# Exploring nanobody replacements against a VRR-NUC domain-containing protein

Target, a bacterial VRR-NUC domain-containing protein: MNRETVLQNKIIVALCERGCYAVNHTVGDFFTKYGGRVSVGMPGDADIWGHRPDGMAFYLEVKMPGKEPRRDQYQFLEAMRNTGAIAGWCTTIPEALNIVFGGNE

Starting nanobody binder, numbered sequentially along the chain: QLQLVESGGGLVQAGGSLRLSCTASGSTLLMGWFRQGPGKEREFVAYINVASGYTYYADSVKGRFTISRDNAKNTLYLQMNSLKSEDTAVYYCAAKYLSGEQLYDVWGKGTRVTVSS

This is the structural model for those sequences.
Amino acid sequence: MNRETVLQNKIIVALCERGCYAVNHTVGDFFTKYGGRVSVGMPGDADIWGHRPDGMAFYLEVKMPGKEPRRDQYQFLEAMRNTGAIAGWCTTIPEALNIVFGGNE
Amino acid sequence: QLQLVESGGGLVQAGGSLRLSCTASGSTLLMGWFRQGPGKEREFVAYINVASGYTYYADSVKGRFTISRDNAKNTLYLQMNSLKSEDTAVYYCAAKYLSGEQLYDVWGKGTRVTVSS
Repeated sequence: MNRETVLQNKIIVALCERGCYAVNHTVGDFFTKYGGRVSVGMPGDADIWGHRPDGMAFYLEVKMPGKEPRRDQYQFLEAMRNTGAIAGWCTTIPEALNIVFGGNE
Repeated sequence: QLQLVESGGGLVQAGGSLRLSCTASGSTLLMGWFRQGPGKEREFVAYINVASGYTYYADSVKGRFTISRDNAKNTLYLQMNSLKSEDTAVYYCAAKYLSGEQLYDVWGKGTRVTVSS
């Protein structure tokens, strides 16, 4: 398992511990498949999909420090923001939590 | 490997109630109920966030079904009231859990609920 996947899993745990629904967006994830995907099949799909307890949807792209999203990943995040969802990319757990909980209430 | 064991299924008359149970062999992050009716695809029913107790329901069961959890027993419940014939299905417990650094999804074997008219 690569370090980026480990980081994704740690972010999911941290979000769940704070009351969110949060899952990896991977082929075959039953909770993701049945948890109400907005953009099934869109290129650049974010790594983590979820919602806060208040129902606000969020999408997070996860990268190792020093890496940036690809163009299609940026486009996906922008498309999700245009629907009114929280969307961003992060390289650390604190960045992820700030995107989901910081200032978008 | 985390194990999920469902129980409580059976035959019940329309308008009746039934409570399903699912016991997990270890810690989980999210738990939920899914169901598969005759000739249908498996569908979401309800889930609970284990840490916070936050719950979410499919529209078709809101107000009739209640998901809950006894943390001390590692047991998930589904209280089903005002049952309808369309609630007839095999009900599956599911969980997302962390083992080492890997997240896993796990399913129970299911428990059958039959609602007679």

All structures and binding outcomes here are computed predictions, not laboratory measurements.

## Design 1

Q: Gain, loss or no change from the binder replacement K96→L?

A: A large predicted gain. Binder K96 lies against target V23 and F31. Leucine keeps F31 and trades V23 for target V27, which binder D105 now also reaches. This hydrophobic patch probably accepts a nonpolar side chain more readily than a charged one. The design becomes the running best.

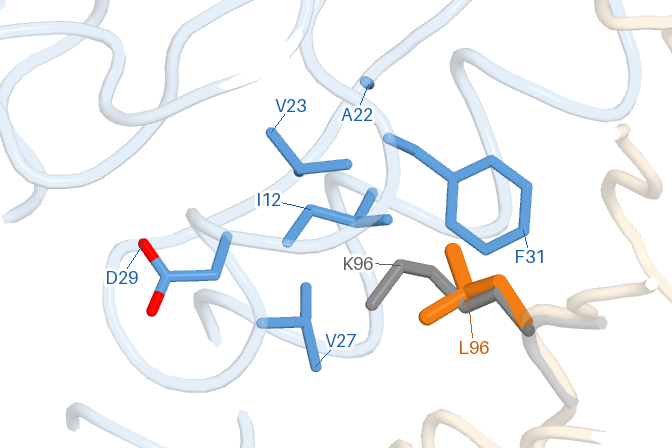
K96→L near target V23, V27 and F31, with the old side chain gray, the new one orange and target residues blue. Throughout, dashed lines are the polar contacts of just the one model drawn; the description keeps to bonds found in a majority of the models.

## Design 2

Q: Is the variant with G32→E, A51→L and Y54→K an improvement or a regression over the running best?

A: A large predicted regression. Binder G32 has no steady contact, while A51 touches target E17 and Y54 touches target P53. The variant cannot be placed confidently on the target, and no single replacement can be blamed.

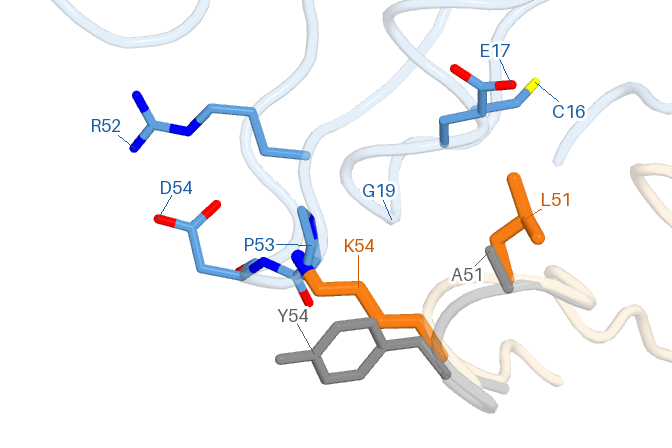
Y54→K and A51→L, overlaid on the earlier pose near target E17 and P53.

## Design 3

Q: What do N49→F and D105→S mean for target engagement?

A: Probably much weaker engagement. Binder N49 hydrogen-bonds to the backbone of target C16 and C20, and binder D105 rests against target V27 and F30. No reliable binding arrangement emerges afterward. A phenyl ring cannot make asparagine's hydrogen bonds, which may matter, though the serine could contribute too.

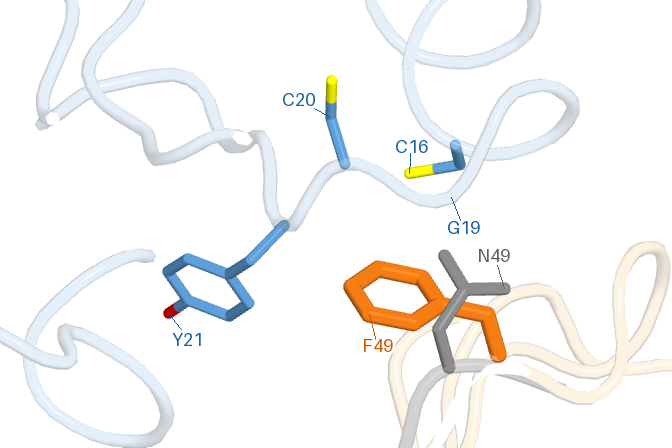
N49→F beside target C16, G19, C20 and Y21.

## Design 4

Q: Is L29→W a neutral change as far as binding goes?

A: No, it is predicted to be highly detrimental. Binder L29 sits against V13 on a target helix, and with tryptophan the binder's position becomes uncertain. Both side chains are hydrophobic, so the likely problem is the size and shape of the rigid indole ring.

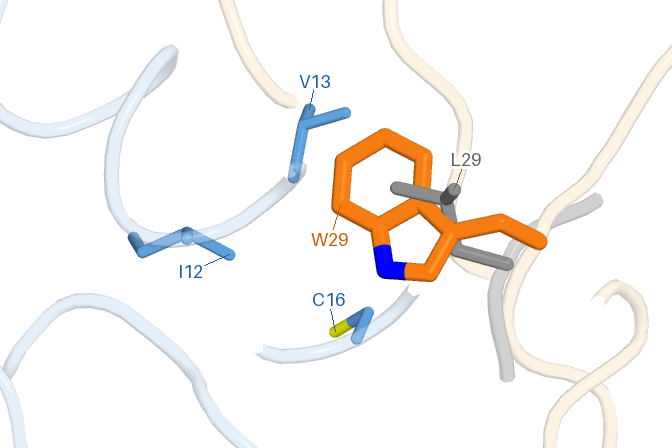
L29→W beside target I12, V13 and C16.

## Design 5

Q: In your view, do A95→D, E101→D and Y104→F add up to a gain or a loss?

A: Seemingly a heavy loss in predicted binding. Binder A95 and Y104 only graze target F31 and V27, respectively. Binder E101 touches target V6 and makes a backbone hydrogen bond to N9. The variant has no dependable placement. A new charge near the hydrophobic patch could be costly, but its effect is not isolated.

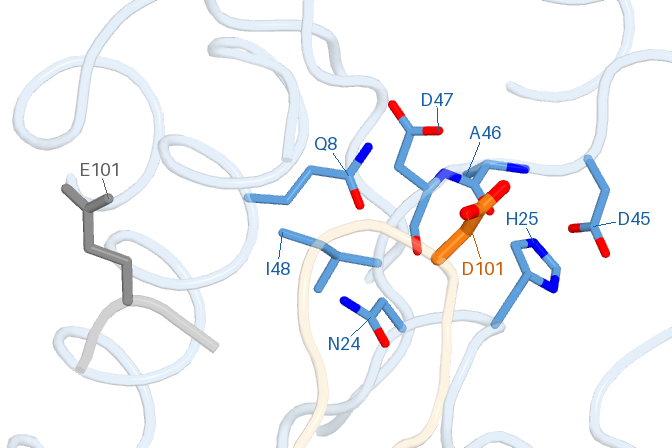
E101→D, overlaid on the earlier pose with target Q8, N24, H25 and D47.

## Design 6

Q: Is A94→M affinity-enhancing, affinity-reducing or neutral?

A: Strongly affinity-reducing, by prediction. Binder A94 has no consistent target contact in the running best, and methionine leaves the complex unresolved. The contacts do not explain this loss, although the longer side chain may simply lack room.

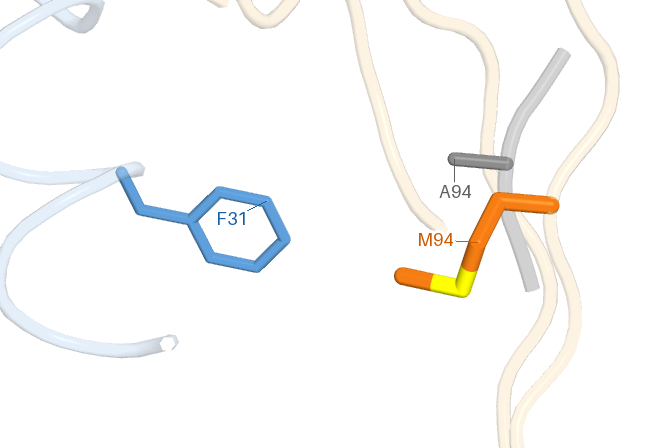
A94→M near target F31.

## Design 7

Q: Gain, loss or no change from L103→M?

A: Essentially no predicted change. Binder L103 lies against target N9 and I12. Methionine keeps both and also reaches target V27. A flexible nonpolar chain of similar size seems an adequate substitute, but the added contact brings no evident benefit. The running best keeps leucine.

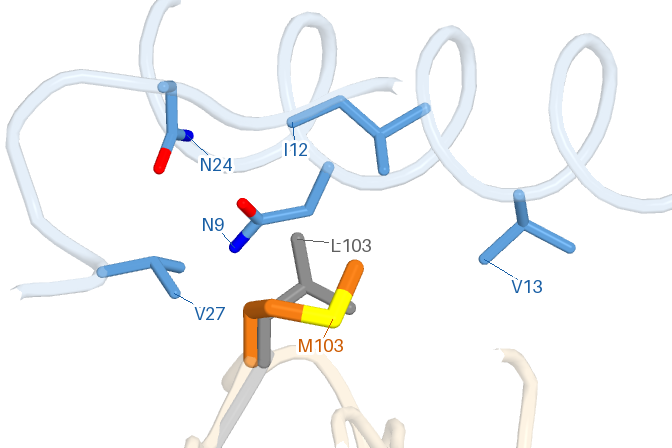
L103→M among target N9, I12 and V27.

## Design 8

Q: In terms of binding, is Y47→S an improvement or a regression?

A: A severe predicted regression. Binder Y47 leans on target Y21 and H51 and hydrogen-bonds to H51. With serine, no convincing complex forms in the prediction. Serine still offers a hydroxyl, but is probably too small to cover this aromatic surface.

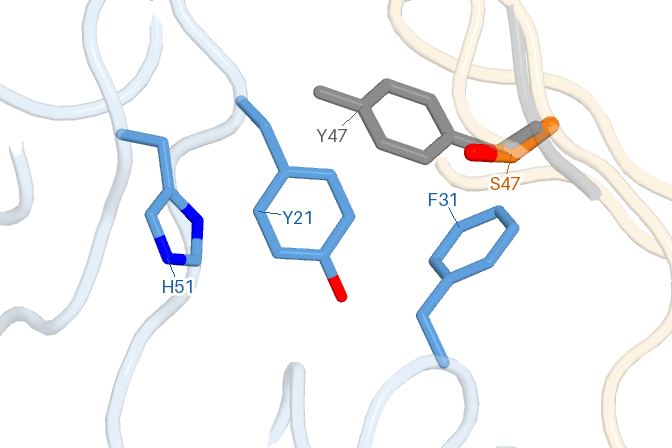
Y47→S near target Y21, F31 and H51.

## Design 9

Q: What consequence do you predict from Y47→D with L103→F?

A: Probably far weaker engagement. Binder Y47 meets target Y21 and H51, and binder L103 meets target N9 and I12, but the new contacts cannot be read reliably. Aspartate swaps a broad ring for a short, charged group, while phenylalanine adds rigid bulk beside a target helix. Either could hurt.

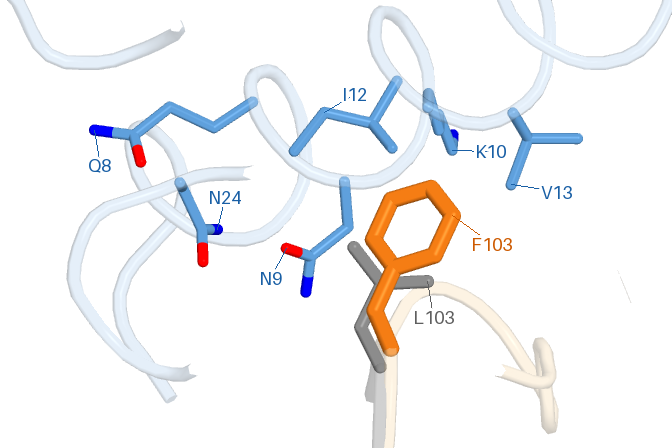
L103→F, overlaid on the earlier pose near target N9, I12 and V13.

## Design 10

Q: Is E101→Y with Q102→T neutral for binding?

A: No, the pair is predicted to be detrimental. Binder Y101 retains glutamate's contact with target V6 and the backbone hydrogen bond to N9, and adds target K10. Binder T102 touches target M1, as glutamine does. With those contacts preserved, the cause of the decline is unclear.

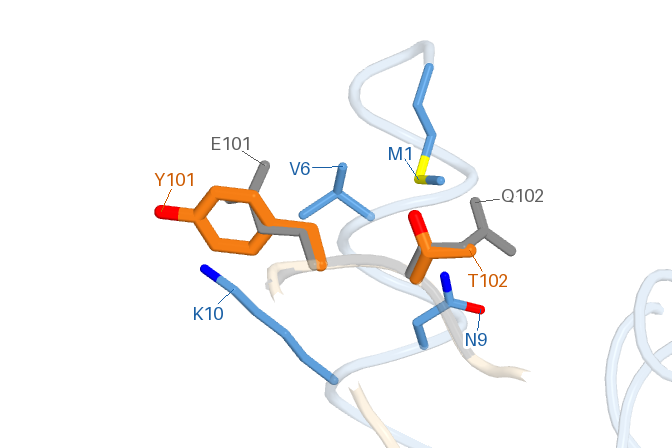
E101→Y and Q102→T beside target M1, V6, N9 and K10.

## Design 11

Q: Would you call the variant with L30→I, L98→K and L103→V a gain or a loss?

A: Seemingly a large loss, as modelled. Binder L30 covers target C16, Y21 and F31, binder L98 meets target V13, and binder L103 meets target N9 and I12. The variant finds no trustworthy fit. Lysine brings charge to a nonpolar contact, and isoleucine and valine branch closer to the backbone than leucine, so any of them might disturb the packing.

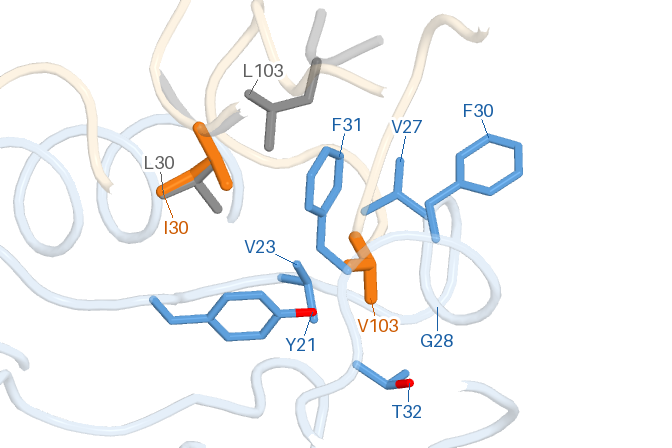
L103→V and L30→I, overlaid on the earlier pose near target Y21, V23, V27 and F31.

## Design 12

Q: How would you classify G32→W with D105→A: affinity-enhancing, affinity-reducing or neutral?

A: Affinity-enhancing, by prediction. Where binder G32 has no steady partner, tryptophan reaches target Y21 and F31. Binder position 105 shifts from target V27 and F30 to F30 and F31. Binder W107 also gains target F31, while binder F34 loses target F30.

Filling space beside aromatic rings and removing a nearby charge both plausibly suit this patch, though their contributions cannot be separated. Both replacements join L96 in the running best.

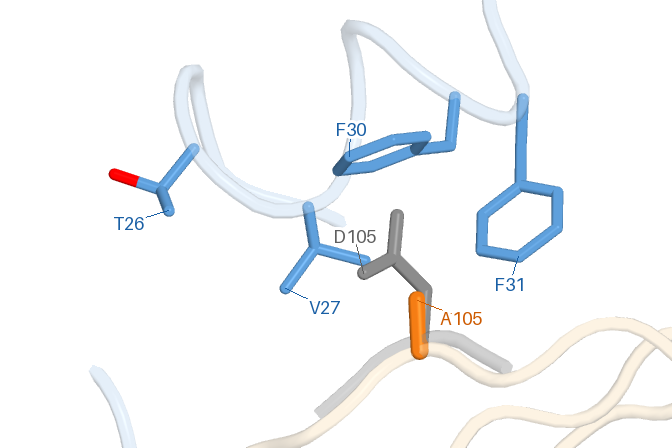
D105→A beside target V27, F30 and F31.

## Design 13

Q: Gain, loss or no change from Y47→I, Y54→S and Y56→M?

A: A predicted gain. Binder I47 keeps target Y21 but gives up H51. Binder position 54 leaves target P53 and, as serine, hydrogen-bonds to target Y21 through both backbone and side chain. Binder position 56 moves from target Y34 to Y21.

Target Y21 also gains a backbone hydrogen bond from binder T55 and contact with binder N49, while binder W32 shifts from it to target V23. Replacing the bulky tyrosines may let this stretch of the binder close around Y21. All three replacements are carried forward.

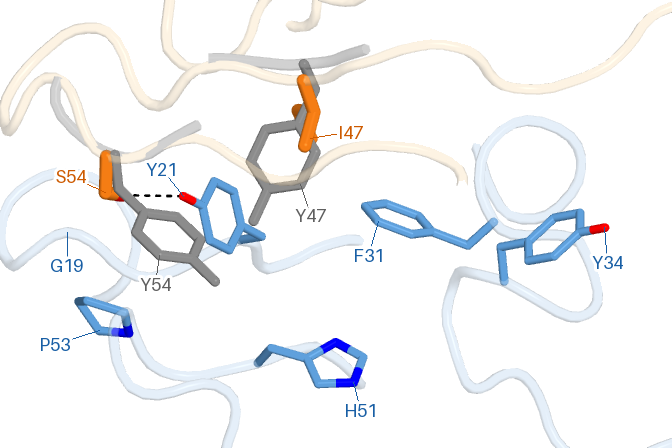
Y47→I and Y54→S near target Y21, H51 and P53.

## Design 14

Q: Is N49→L with L103→N an improvement or a regression over the running best?

A: A steep predicted regression. Binder N49 now hydrogen-bonds to the backbone of target C16, G19 and C20, while binder L103 still meets target N9 and I12. The variant's docking is uncertain. It puts a nonpolar group at a hydrogen-bonding site and a polar group at a packing site, and both may be mismatches.

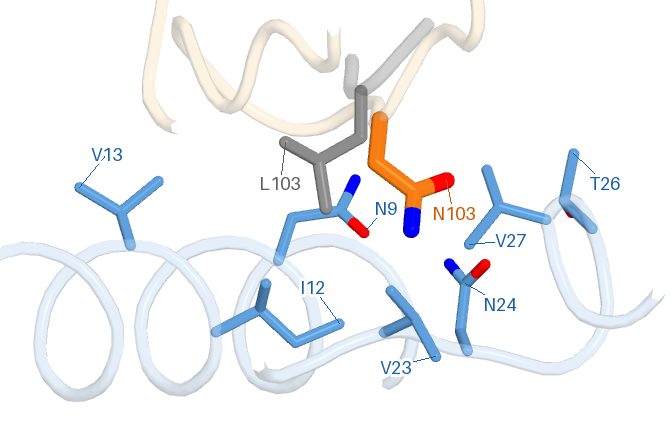
L103→N, overlaid on the earlier pose near target N9, I12 and V27.

## Design 15

Q: What should I48→S and N49→W do to target engagement?

A: Probably weaken it greatly. Binder I48 only brushes target Y21, whereas binder N49 bonds to the target backbone. No well-defined complex remains. Tryptophan is unlikely to reproduce the small amide's geometry, and serine may also weaken the nanobody's own core.

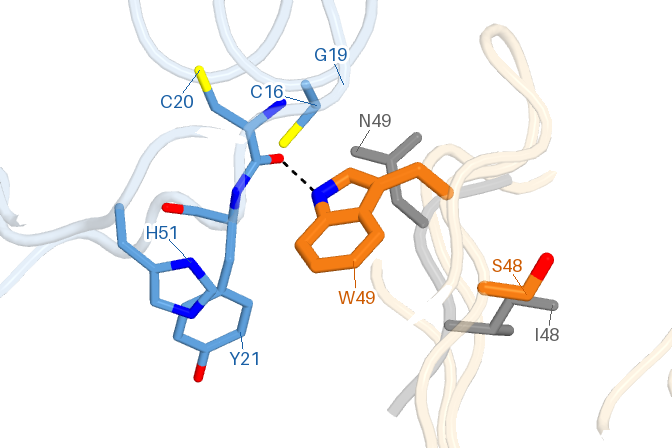
N49→W and I48→S near target C16, G19, C20 and Y21.

## Design 16

Q: Is N49→T a neutral change for binding?

A: No, it is predicted to be very detrimental. Threonine still touches target G19 and Y21, but loses asparagine's hydrogen bonds to the backbone of C16, G19 and C20. Binder S54 and T55 also lose their hydrogen bonds to target Y21. This lone replacement suggests that polarity is not enough: the amide's reach and geometry seem to support the neighboring network too.

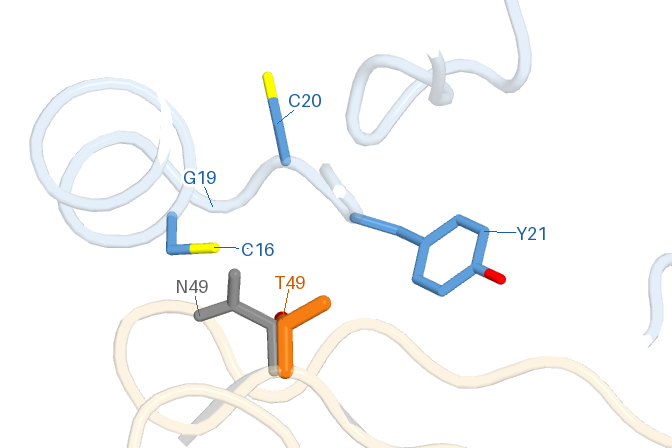
N49→T beside target C16, G19, C20 and Y21.

## Design 17

Q: Could you tell me whether M56→Y is a gain or a loss?

A: Seemingly a loss in predicted binding. Binder M56 nestles against target Y21, which the restored tyrosine hardly reaches. A flexible methionine probably follows that ring's surface better than a rigid aromatic side chain does in this setting.

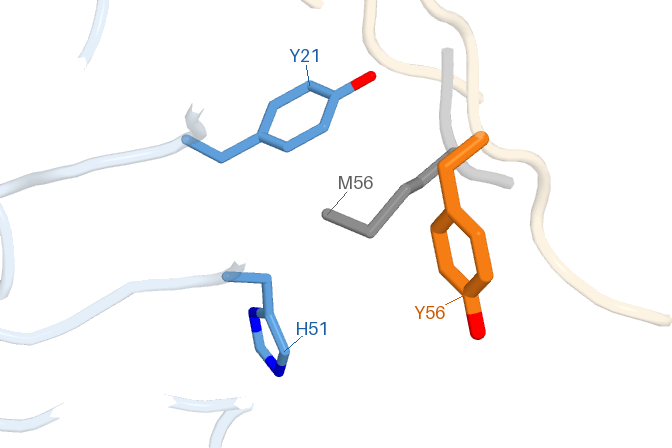
M56→Y near target Y21 and H51.

## Design 18

Q: Does A51→V with E101→F count as affinity-enhancing, affinity-reducing or neutral?

A: Affinity-reducing, as computed. Binder position 51 keeps target E17. Binder F101 retains the backbone hydrogen bond to target N9 but trades V6 for M1 and K10, and binder L29 loses target V13. The added bulk may shift the binder along this helix, though either replacement could be responsible.

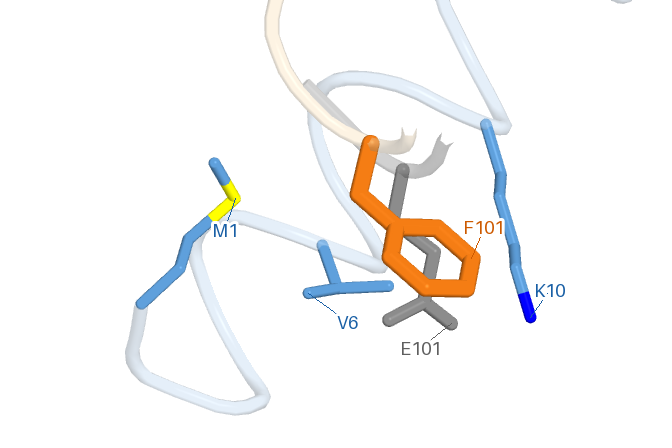
E101→F near target M1, V6 and K10.

## Design 19

Q: Gain, loss or no change from M56→Y with E101→D?

A: A predicted loss. Binder Y56 again gives up most of methionine's contact with target Y21, and binder W32 loses target V23. Binder D101 preserves glutamate's contacts with target V6 and N9. Since M56→Y is unfavorable alone, it may account for the result without any cost from aspartate.

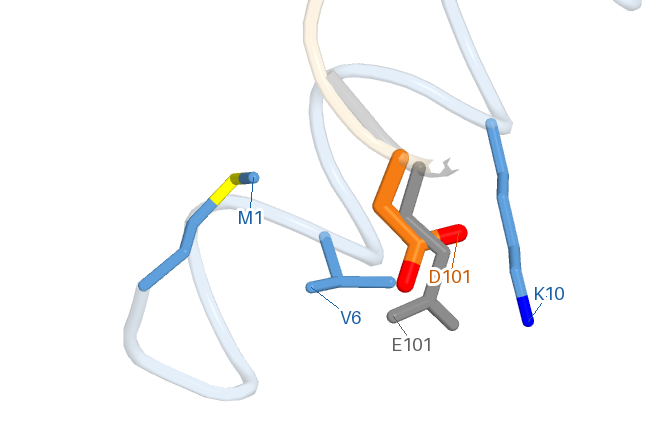
E101→D near target M1, V6 and K10.

## What the target wants

Design 13 is the overall best, with far better predicted binding than the start and a confidently modelled interface. It carries G32→W, Y47→I, Y54→S, Y56→M, K96→L and D105→A.

Final sequence: QLQLVESGGGLVQAGGSLRLSCTASGSTLLMWWFRQGPGKEREFVAIINVASGSTMYADSVKGRFTISRDNAKNTLYLQMNSLKSEDTAVYYCAALYLSGEQLYAVWGKGTRVTVSS

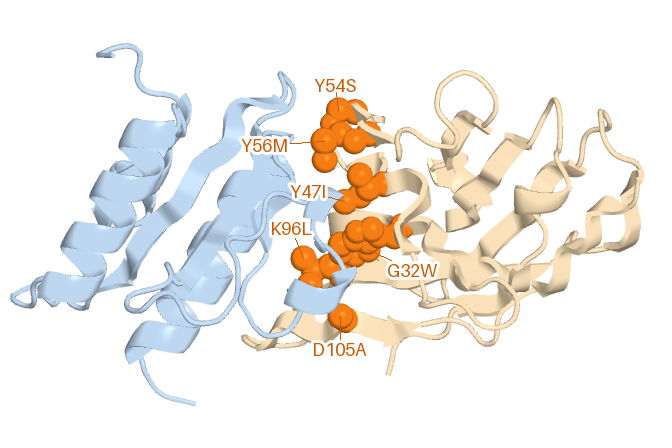
The final complex, with the target pale blue, the binder pale orange and side chains that differ from the start as orange spheres.

The predictions favor nonpolar cover over target V23, V27, F30 and F31. Binder L96 has the clearest support, and W32 and A105 help as a pair. Around target Y21, they favor binder I47, a small hydrogen-bonding S54 and a flexible M56 as a group, with methionine also preferred to tyrosine on its own. Binder position 49 calls for asparagine, which bonds to the backbone of target C16, G19 and C20.

Along the target helix bearing N9, I12 and V13, the predictions favor keeping binder leucines 29, 98 and 103, with methionine tolerated at 103. Binder E101 is also worth keeping, although it is never replaced alone.

The clearest things to avoid in the binder are tryptophan at 29, methionine at 94, serine at 47, lysine at 96 and the loss of asparagine at 49. Extra bulk appears useful only where there is space to fill, and an extra contact does not by itself mean stronger predicted binding.